The target was chromosome 7 open reading frame 50 from the elephant family, Elephantidae.

Target sequence: APSLSPGEQRTLERKLKKERKKEEKQRLREAGSQPAPQTPATPTPVPSGATLALDYLCSWAQKHQDWKFQKTRQTWLLVNMYDSDKVPDEHFPTLLAYLEGLKGQARELTVQKAEARMQALDEAGAGNPDPLLLGQVQRVRQVLQLLS

Starting minibinder: SERRRRQLEQAAEDAVDHERFLADLRRQGDEDAIALLQEFHRRYQAIVAAGGPASPAELAALQRLAAEILANVSDERTQKRLWYFVRGIIKSQ

Folding the sequences together gives this model.
């Protein structure tokens, strides 16, 4: 039977290492590793990806002088924008304003993925609308009507 | 109720998009599409004010207007964006 090539093995090893680090970080959070009021010698815990991405978005919207483009934050927003638990409804209009400025491949890919999601949502919602799906349908519609 | 709150929030968002589409159509000189979109929006707002859902007659009227709007839009990109907009409103009724 064929075994993994050396490149596939390195890729698998990196993925497993990354998953172990992710699980360890989650275990530390679950053990109650909450930041305490700090002294200078105490390391500050790393904020979540959601916190960082929403702060990035809000700083952009407030036109903070220190704001700069960060691909990691933009990618997080594009991946999670249809999940209202991750991008709350109060932030979605701001995100739409941000998306209006997308250019090039990021814009094209966002449209392509939104079209695919709309099609999947149409198929899932046929016959019996789920309120949670309705929220995603509205978000996908707004993205498509803005960027298409 | 939560349903009513969502309906009103969606209608407020759609009103913003409505004005943006009107601006686009004005720049393009699509006067017949402007009039049709304004009528579509008036009927939509009436459905929302009544608390919904749309009657079959109201839904049929929105569907006819949507088809007429799209037939009168000269810019292909605007037409595609409007298709998502009017379709989305109709499907939510």
């Amino acid at each position: 039977a064929p075994s993994l090539s050396p490149g596939e093995q390195r890729t698998l090893e990196r993925k497993l290492k990354k998953e172990r680090k992710k699980e360890e970080k989650q275990r530390l959070r679950e053990a109650g590793s909450q930041p305490a009021p700090q002294t200078p010698a105490t390391p500050t815990p790393v904020p979540s990806g959601a916190t960082l991405a929403l702060d990035y978005l809000c700083s952009w919207a407030q036109k903070h002088q220190d704001w700069k483009f960060q691909k990691t934050r933009q990618t997080w927003l594009l991946v999670n924008m249809y999940d209202s638990d991750k991008v709350p409804d109060e932030h979605f209009p701001t995100l739409l304003a941000y998306l209006e400025g997308l250019k090039g491949q990021a814009r094209e890919l966002t449209v392509q993925k939104a079209e695919a999601r709309m099609q999947a949502l149409d198929e899932a919602g046929a016959g019996n609308p789920d309120p949670l799906l309705l929220g995603q349908v509205q978000r996908v519609r707004q993205v498509l009507q803005l960027l298409s | 109720s939560e349903r009513r709150r969502r309906q009103l929030e969606q209608a407020a968002e759609d009103a913003v998009d409505h004005e943006r589409f009107l601006a686009d159509l004005r720049r393009q000189g699509d006067e017949d599409a402007i009039a049709l979109l304004q009528e579509f929006h008036r009927r939509y707002q009436a459905i929302v004010a009544a608390g919904g859902p749309a009657s079959p007659a109201e839904l049929a009227a929105l569907q006819r207007l949507a088809a007429e709007i799209l037939a009168n839009v000269s810019d292909e990109r605007t037409q595609k964006r409007l298709w998502y907009f009017v379709r989305g409103i109709i499907k939510s009724q």

All structures and binding effects described here were predicted from modelled interfaces, and none was measured.

## Mutant 1: D17E

Versus the starting design, our first template, D17E was predicted to be a far weaker binder. Asp17, on the binder's first helix, had hydrogen-bonded to the target's Gln145. Glutamate kept the charge and added just one methylene, yet the mutant could not be placed on the target with any confidence. The longer acid may have suited the site poorly, but there were no reliable new contacts to test that against.

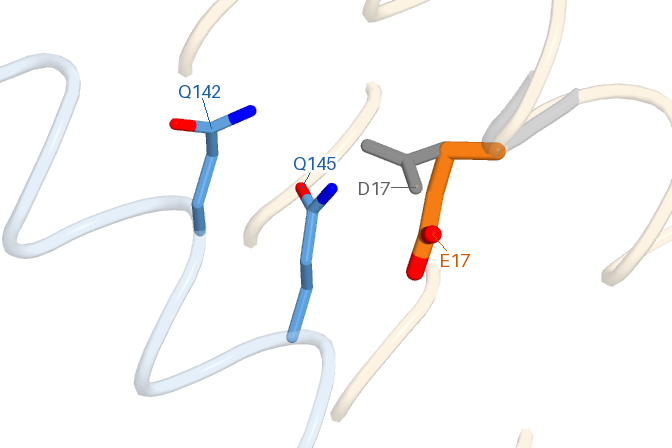
D17E laid onto the template's pose, with the old side chain gray, the new one orange, and the target's Gln142 and Gln145 blue. In every panel, a dashed line is a polar contact in that particular model; only those that persist from model to model count as bonds in the text.

## Mutant 2: D17W and W83Y

There was reason to expect that D17W with W83Y made binding much stronger. Trp17 traded the aspartate's hydrogen bond for packing against the target's Gln145 and Leu146, while position 83, on the binder's fourth helix, made no lasting contact as either residue. Elsewhere, the binder's Gln10 stopped packing against Gln138, and its Phe85 lost a backbone hydrogen bond to Arg141.

An indole can cover both a leucine and the flank of a glutamine, so I suspected Trp17, though the two changes were never separated. This mutant became the template, carrying both forward.

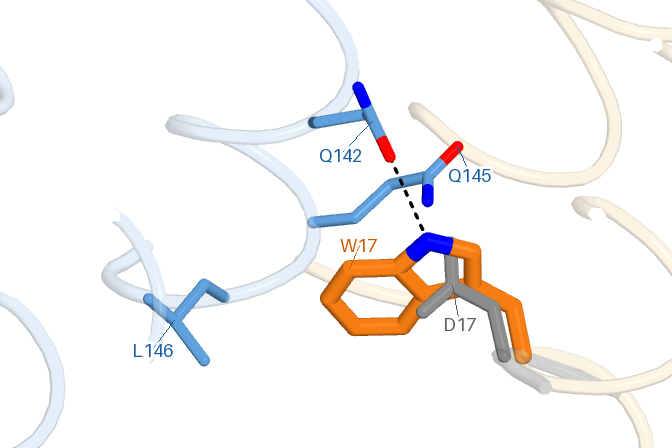
D17W beside the target's Gln142, Gln145 and Leu146.

## Mutant 3: E13N and I89Y

Together, E13N and I89Y were predicted to reduce affinity sharply. On the first helix, Glu13 had hydrogen-bonded to the target's Gln138, and Asn13 bonded to Gln142 instead. Position 89, on the fourth helix, only grazed the target's Arg141 before and after. The binder even gained backbone hydrogen bonds, through Arg81 and Phe85, so the contacts did not explain the drop.

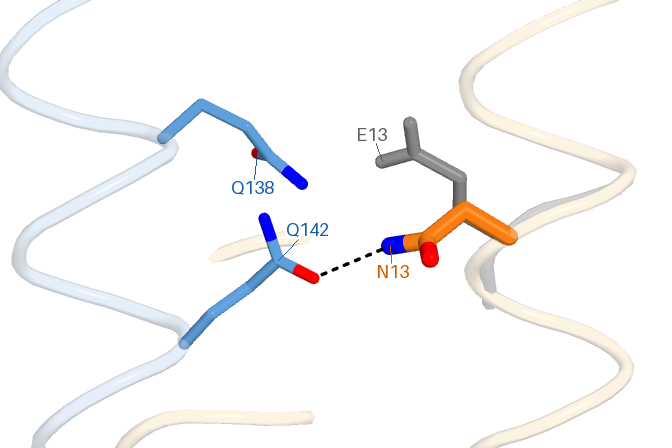
E13N with the target's Gln138 and Gln142.

## Mutant 4: R6W

For R6W, the prediction was essentially no change from the template. Arg6, early in the first helix, had just brushed the target's Leu134, and tryptophan settled against it. The binder's Trp17 also reached Gln142, and its Arg81 bonded to the backbone of Gln145 and Leu146. An aromatic ring on a leucine was reasonable chemistry, but perhaps this spot was too peripheral to matter. Arg6 stayed.

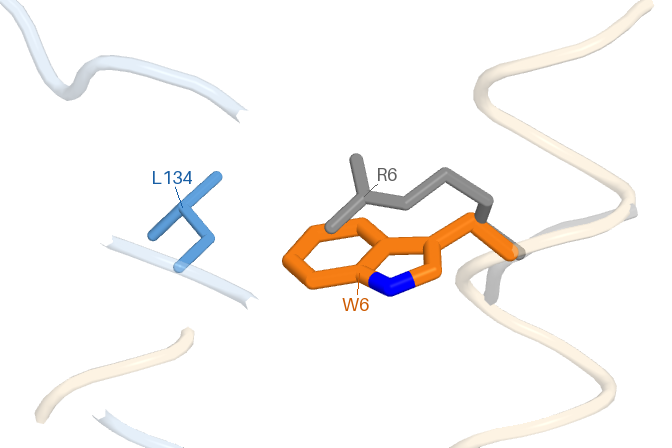
R6W next to the target's Leu134.

## Mutant 5: R6M

Compared with the template, R6M was probably an equally good binder. Methionine gave up even the arginine's glancing contact with the target's Leu134. With arginine, tryptophan and methionine all faring alike, I inferred that position 6 contributed little, and the template again stood.

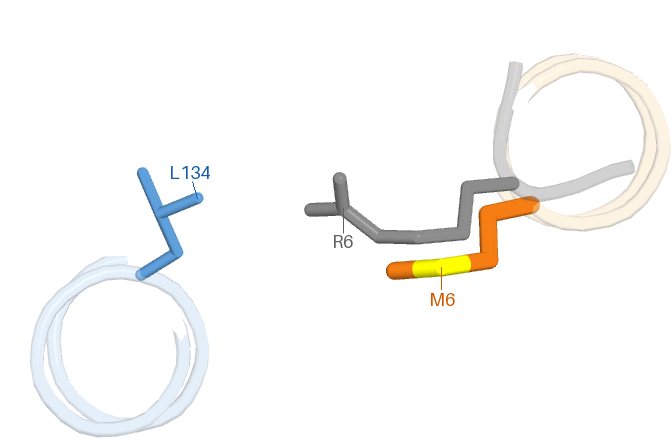
R6M and the target's Leu134.

## Mutant 6: E13V and D14S

E13V with D14S was expected to make binding neither stronger nor weaker. Val13 lost the hydrogen bond to the target's Gln138 and only skimmed that residue and Gln142. Next door, Ser14 replaced the aspartate's salt bridge to the target's Arg141 with a hydrogen bond. Meanwhile the binder's Trp17 and Phe21 gained packing against Gln142 and Gln145, respectively.

Both acids could therefore go at once, although a gain at one position might have hidden a loss at the other. Neither change was kept.

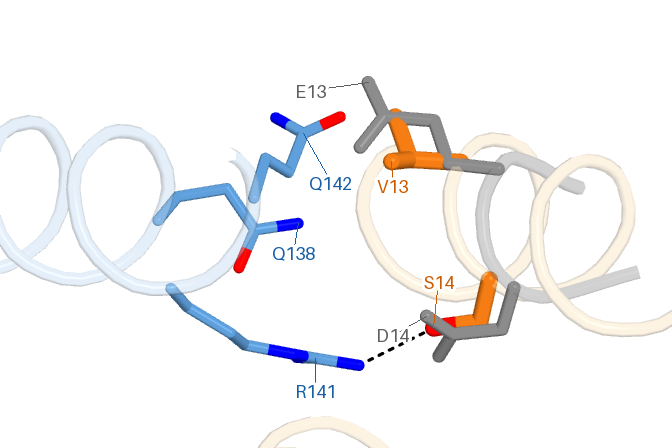
E13V and D14S facing the target's Gln138, Arg141 and Gln142.

## Mutant 7: Y84M

The Y84M substitution greatly reduced predicted affinity. Tyr84, on the fourth helix, had rested against the target's Leu144, and with methionine there the complex had no trustworthy arrangement. Being hydrophobic was apparently not enough. A flexible chain may have been a poor stand-in for a broad, rigid ring.

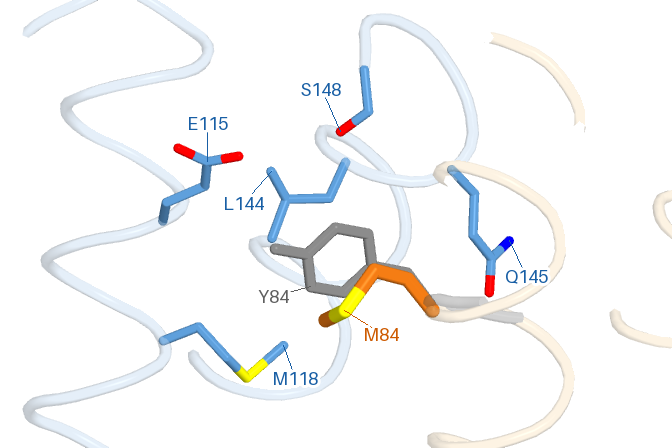
Y84M laid onto the template's pose, among the target's Glu115, Met118, Leu144, Gln145 and Ser148.

## Mutant 8: E13D and Y84P

E13D with Y84P came out as a large predicted step back from the template. Asp13 held no steady contact where glutamate had reached the target's Gln138. Pro84 still touched Leu144, along with Met118 and Arg141, but the binder had shifted. Its Tyr83 now engaged the target's Met118 and Asp122, while its salt bridges from Arg20 to Glu100 and from Lys80 to Glu115 were gone.

Proline lacks the amide hydrogen that a helix needs and could have distorted this one, though the shortened acid might have shared the blame.

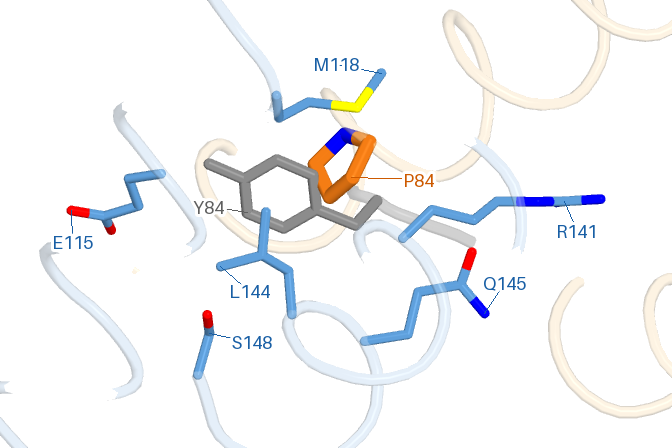
Y84P amid the target's Glu115, Met118, Arg141, Leu144, Gln145 and Ser148.

## Mutant 9: Q10A and R81I

Against the template, the Q10A and R81I mutant was probably much the weaker binder. Ala10, on the first helix, could not keep the glutamine's hydrogen bond to the target's Gln138. Arg81, on the fourth, had lain along the target's last residues, Gln145 through Ser148, whereas the shorter isoleucine met only Gln145 and Ser148. The binder's Arg20 also lost its salt bridge to Glu100.

New links from the binder's Tyr84 to Glu115 and Lys91 to Asp122 evidently did not compensate. Either change could have been costly, since both sacrificed reach and hydrogen-bonding groups.

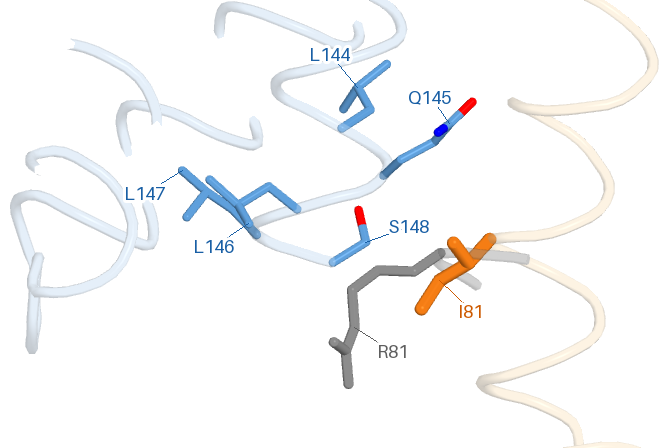
R81I against the target's Leu144 through Ser148.

## Mutant 10: R87H and K91Q

There were grounds to expect that R87H with K91Q weakened binding considerably. Arg87, late in the fourth helix, had leaned on the target's Met118 and formed a salt bridge with Asp122. Histidine, shorter and mostly neutral, did neither. A turn further on, Gln91 hydrogen-bonded to Asp122, which the lysine had scarcely reached.

Removing both positive charges beside a target acid seemed the likely problem. The contacts pointed to Arg87, but it was not changed alone.

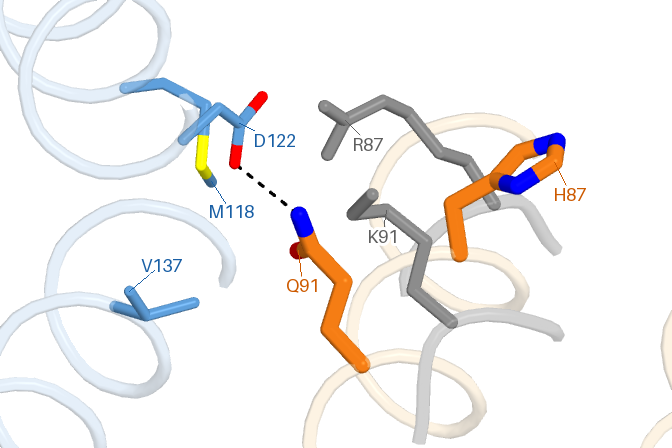
R87H and K91Q near the target's Met118, Asp122 and Val137.

## Mutant 11: Y84D

The Y84D substitution was predicted to cut affinity severely. Aspartate lost the tyrosine's hold on the target's Leu144 and found no stable partner, and the binder docked in a different way. A short, charged side chain was presumably ill suited to covering a leucine, particularly with the target's acidic Glu115 nearby.

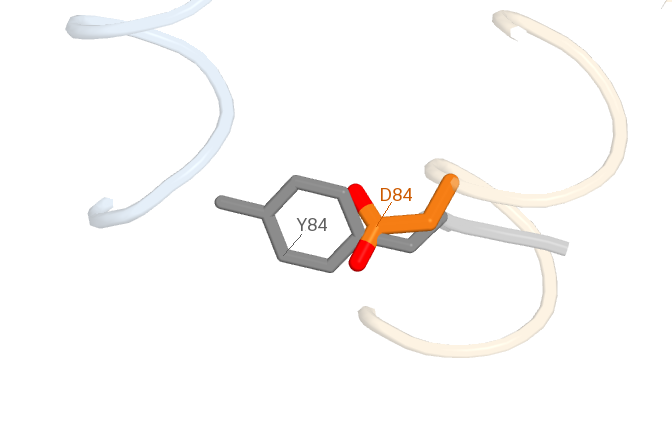
Y84D with the old binder laid onto the new pose, where no target residue was close enough to draw.

## Mutant 12: Y84H

With Y84H, the prediction was a major regression from the template. Histidine kept the contact with the target's Leu144 and also packed against and hydrogen-bonded to Glu115. However, the binder moved, picking up contacts with Arg141 and Asp122 while its Arg20 lost Glu100, Lys80 lost Ser148, and Arg81 stopped packing against Gln145.

Every replacement for Tyr84 had displaced the binder or left its position uncertain. I took this to mean that tyrosine's size and shape helped seat the whole interface.

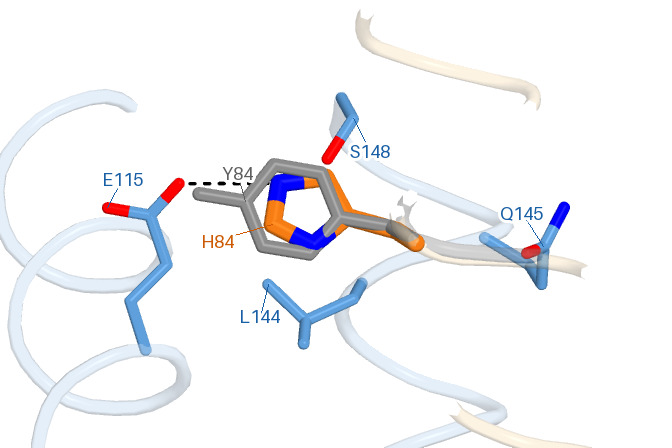
Y84H with the old binder laid onto the new pose, alongside the target's Glu115, Leu144, Gln145 and Ser148.

## Mutant 13: R20M and F85Q

Relative to the template, the R20M and F85Q mutant probably bound far more weakly. Met20, on the first helix, lost the salt bridge to the target's Glu100 and made nothing lasting in its place. On the fourth helix, Gln85 stayed against the target's Gln145, as phenylalanine had, and added hydrogen bonds to it.

Those bonds may have been worth little, since glutamines can bond just as well to water. The damage could have come from losing the ring, the charge or both.

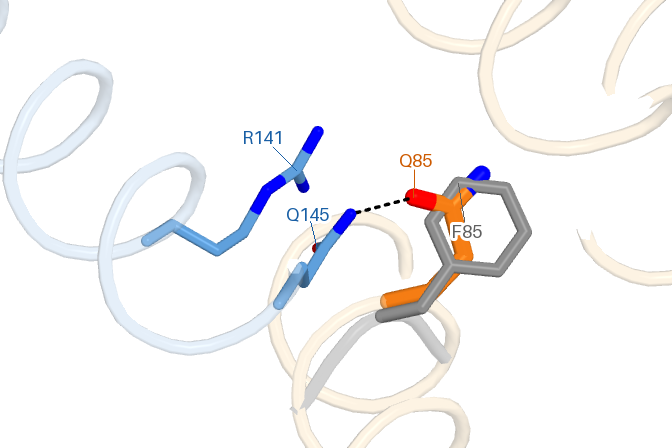
F85Q with the old binder laid onto the new pose, beside the target's Arg141 and Gln145.

## Mutant 14: E13I

There was reason to expect that E13I made binding stronger. Isoleucine exchanged the hydrogen bond to the target's Gln138 for packing against both Gln138 and Gln142. The binder's Trp17 also met Gln142, and Arg81 bonded to the backbone of Gln145 and Leu146, but R6W had gained those same contacts without benefit.

The likelier explanation was nonpolar bulk covering the two glutamines. That fitted the earlier paired changes, in which the smaller valine only skimmed them and the polar asparagine and aspartate appeared in poor mutants. This became the template, with Ile13 joining Trp17 and Tyr83.

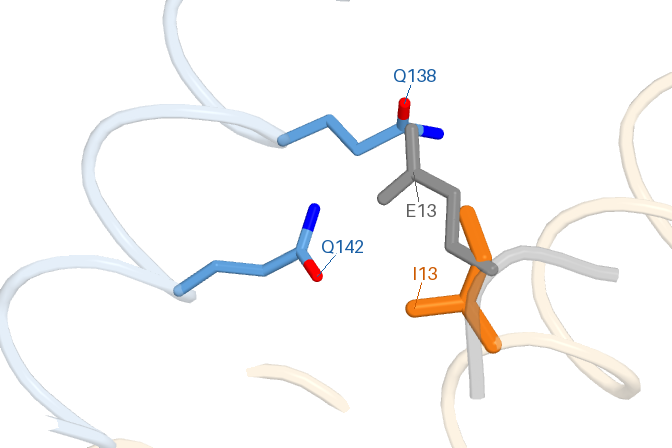
E13I with the target's Gln138 and Gln142.

## Mutant 15: D14I

The D14I substitution lowered predicted affinity. Asp14 had formed a salt bridge with the target's Arg141, which isoleucine hardly contacted. The binder's Gln10 lost its hydrogen bond to Gln138, and its Arg81 swapped the backbone of Gln145 and Leu146 for that of Ser148, coming near the target's similarly charged Arg107.

Since serine had been tolerated alongside E13V, Arg141 seemed to want a polar partner, if not strictly an acid. Asp14 stayed.

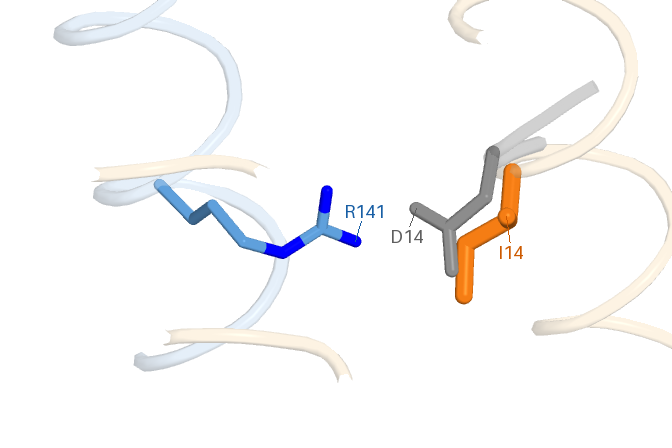
D14I opposite the target's Arg141.

## Mutant 16: R20K and K80Q

For R20K with K80Q, predicted binding stayed about level with the template. Lys20 did not maintain the arginine's salt bridge to the target's Glu100. Gln80, on the fourth helix, lost the lysine's bridge to Glu115 but still lay against Ser148.

Both bridges thus looked dispensable, perhaps because they were exposed to water. In hindsight, that cast more suspicion on F85Q than on R20M in mutant 13. Neither change was adopted.

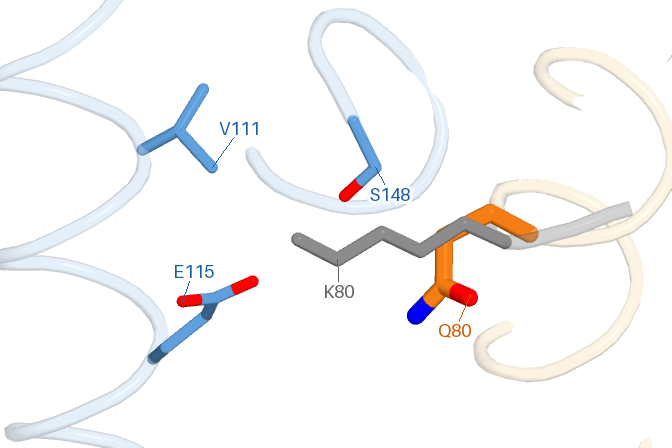
K80Q near the target's Val111, Glu115 and Ser148.

## The final design

The best design overall was mutant 14, which carried E13I, D17W and W83Y and was predicted to bind far better than the start, with a confidently modelled interface.

Final sequence: SERRRRQLEQAAIDAVWHERFLADLRRQGDEDAIALLQEFHRRYQAIVAAGGPASPAELAALQRLAAEILANVSDERTQKRLYYFVRGIIKSQ

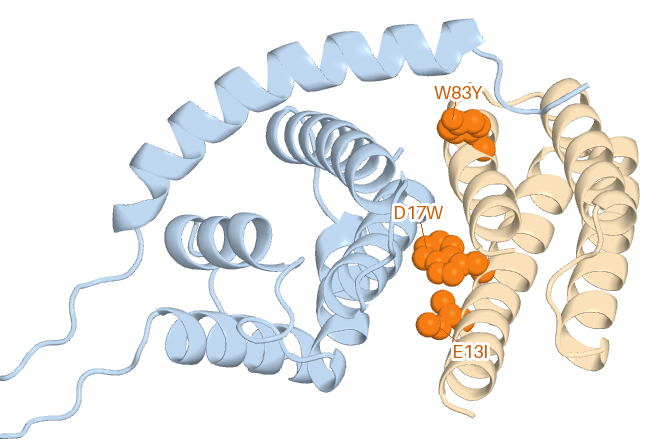
The final complex, with the target pale blue, the binder pale orange, and the changed side chains as orange spheres.

## What this target wanted

The predictions favored a binder whose first and fourth helices covered the target's C-terminal stretch, from Gln138 to Ser148. The first helix did best with large, mostly nonpolar side chains over that glutamine-rich surface: isoleucine at 13 against Gln138 and Gln142, and tryptophan at 17 against Gln142, Gln145 and Leu146. Position 14 favored a polar partner for Arg141, such as aspartate.

On the fourth helix, the clearest preference was for tyrosine at 84, over the target's Leu144. The paired changes gave less certain support to the binder's Phe85 against Gln145, Arg81 along the target's terminus, and Arg87 at Asp122, as well as to Gln10 on the first helix. Position 6 and the salt bridges from positions 20 and 80 seemed to matter little.

The predictions argued against replacing Tyr84, even with another ring or a hydrophobic chain, and against glutamate at 17 or isoleucine at 14. Extra hydrogen bonds were no dependable gain, especially where they came with lost packing or a shifted binder.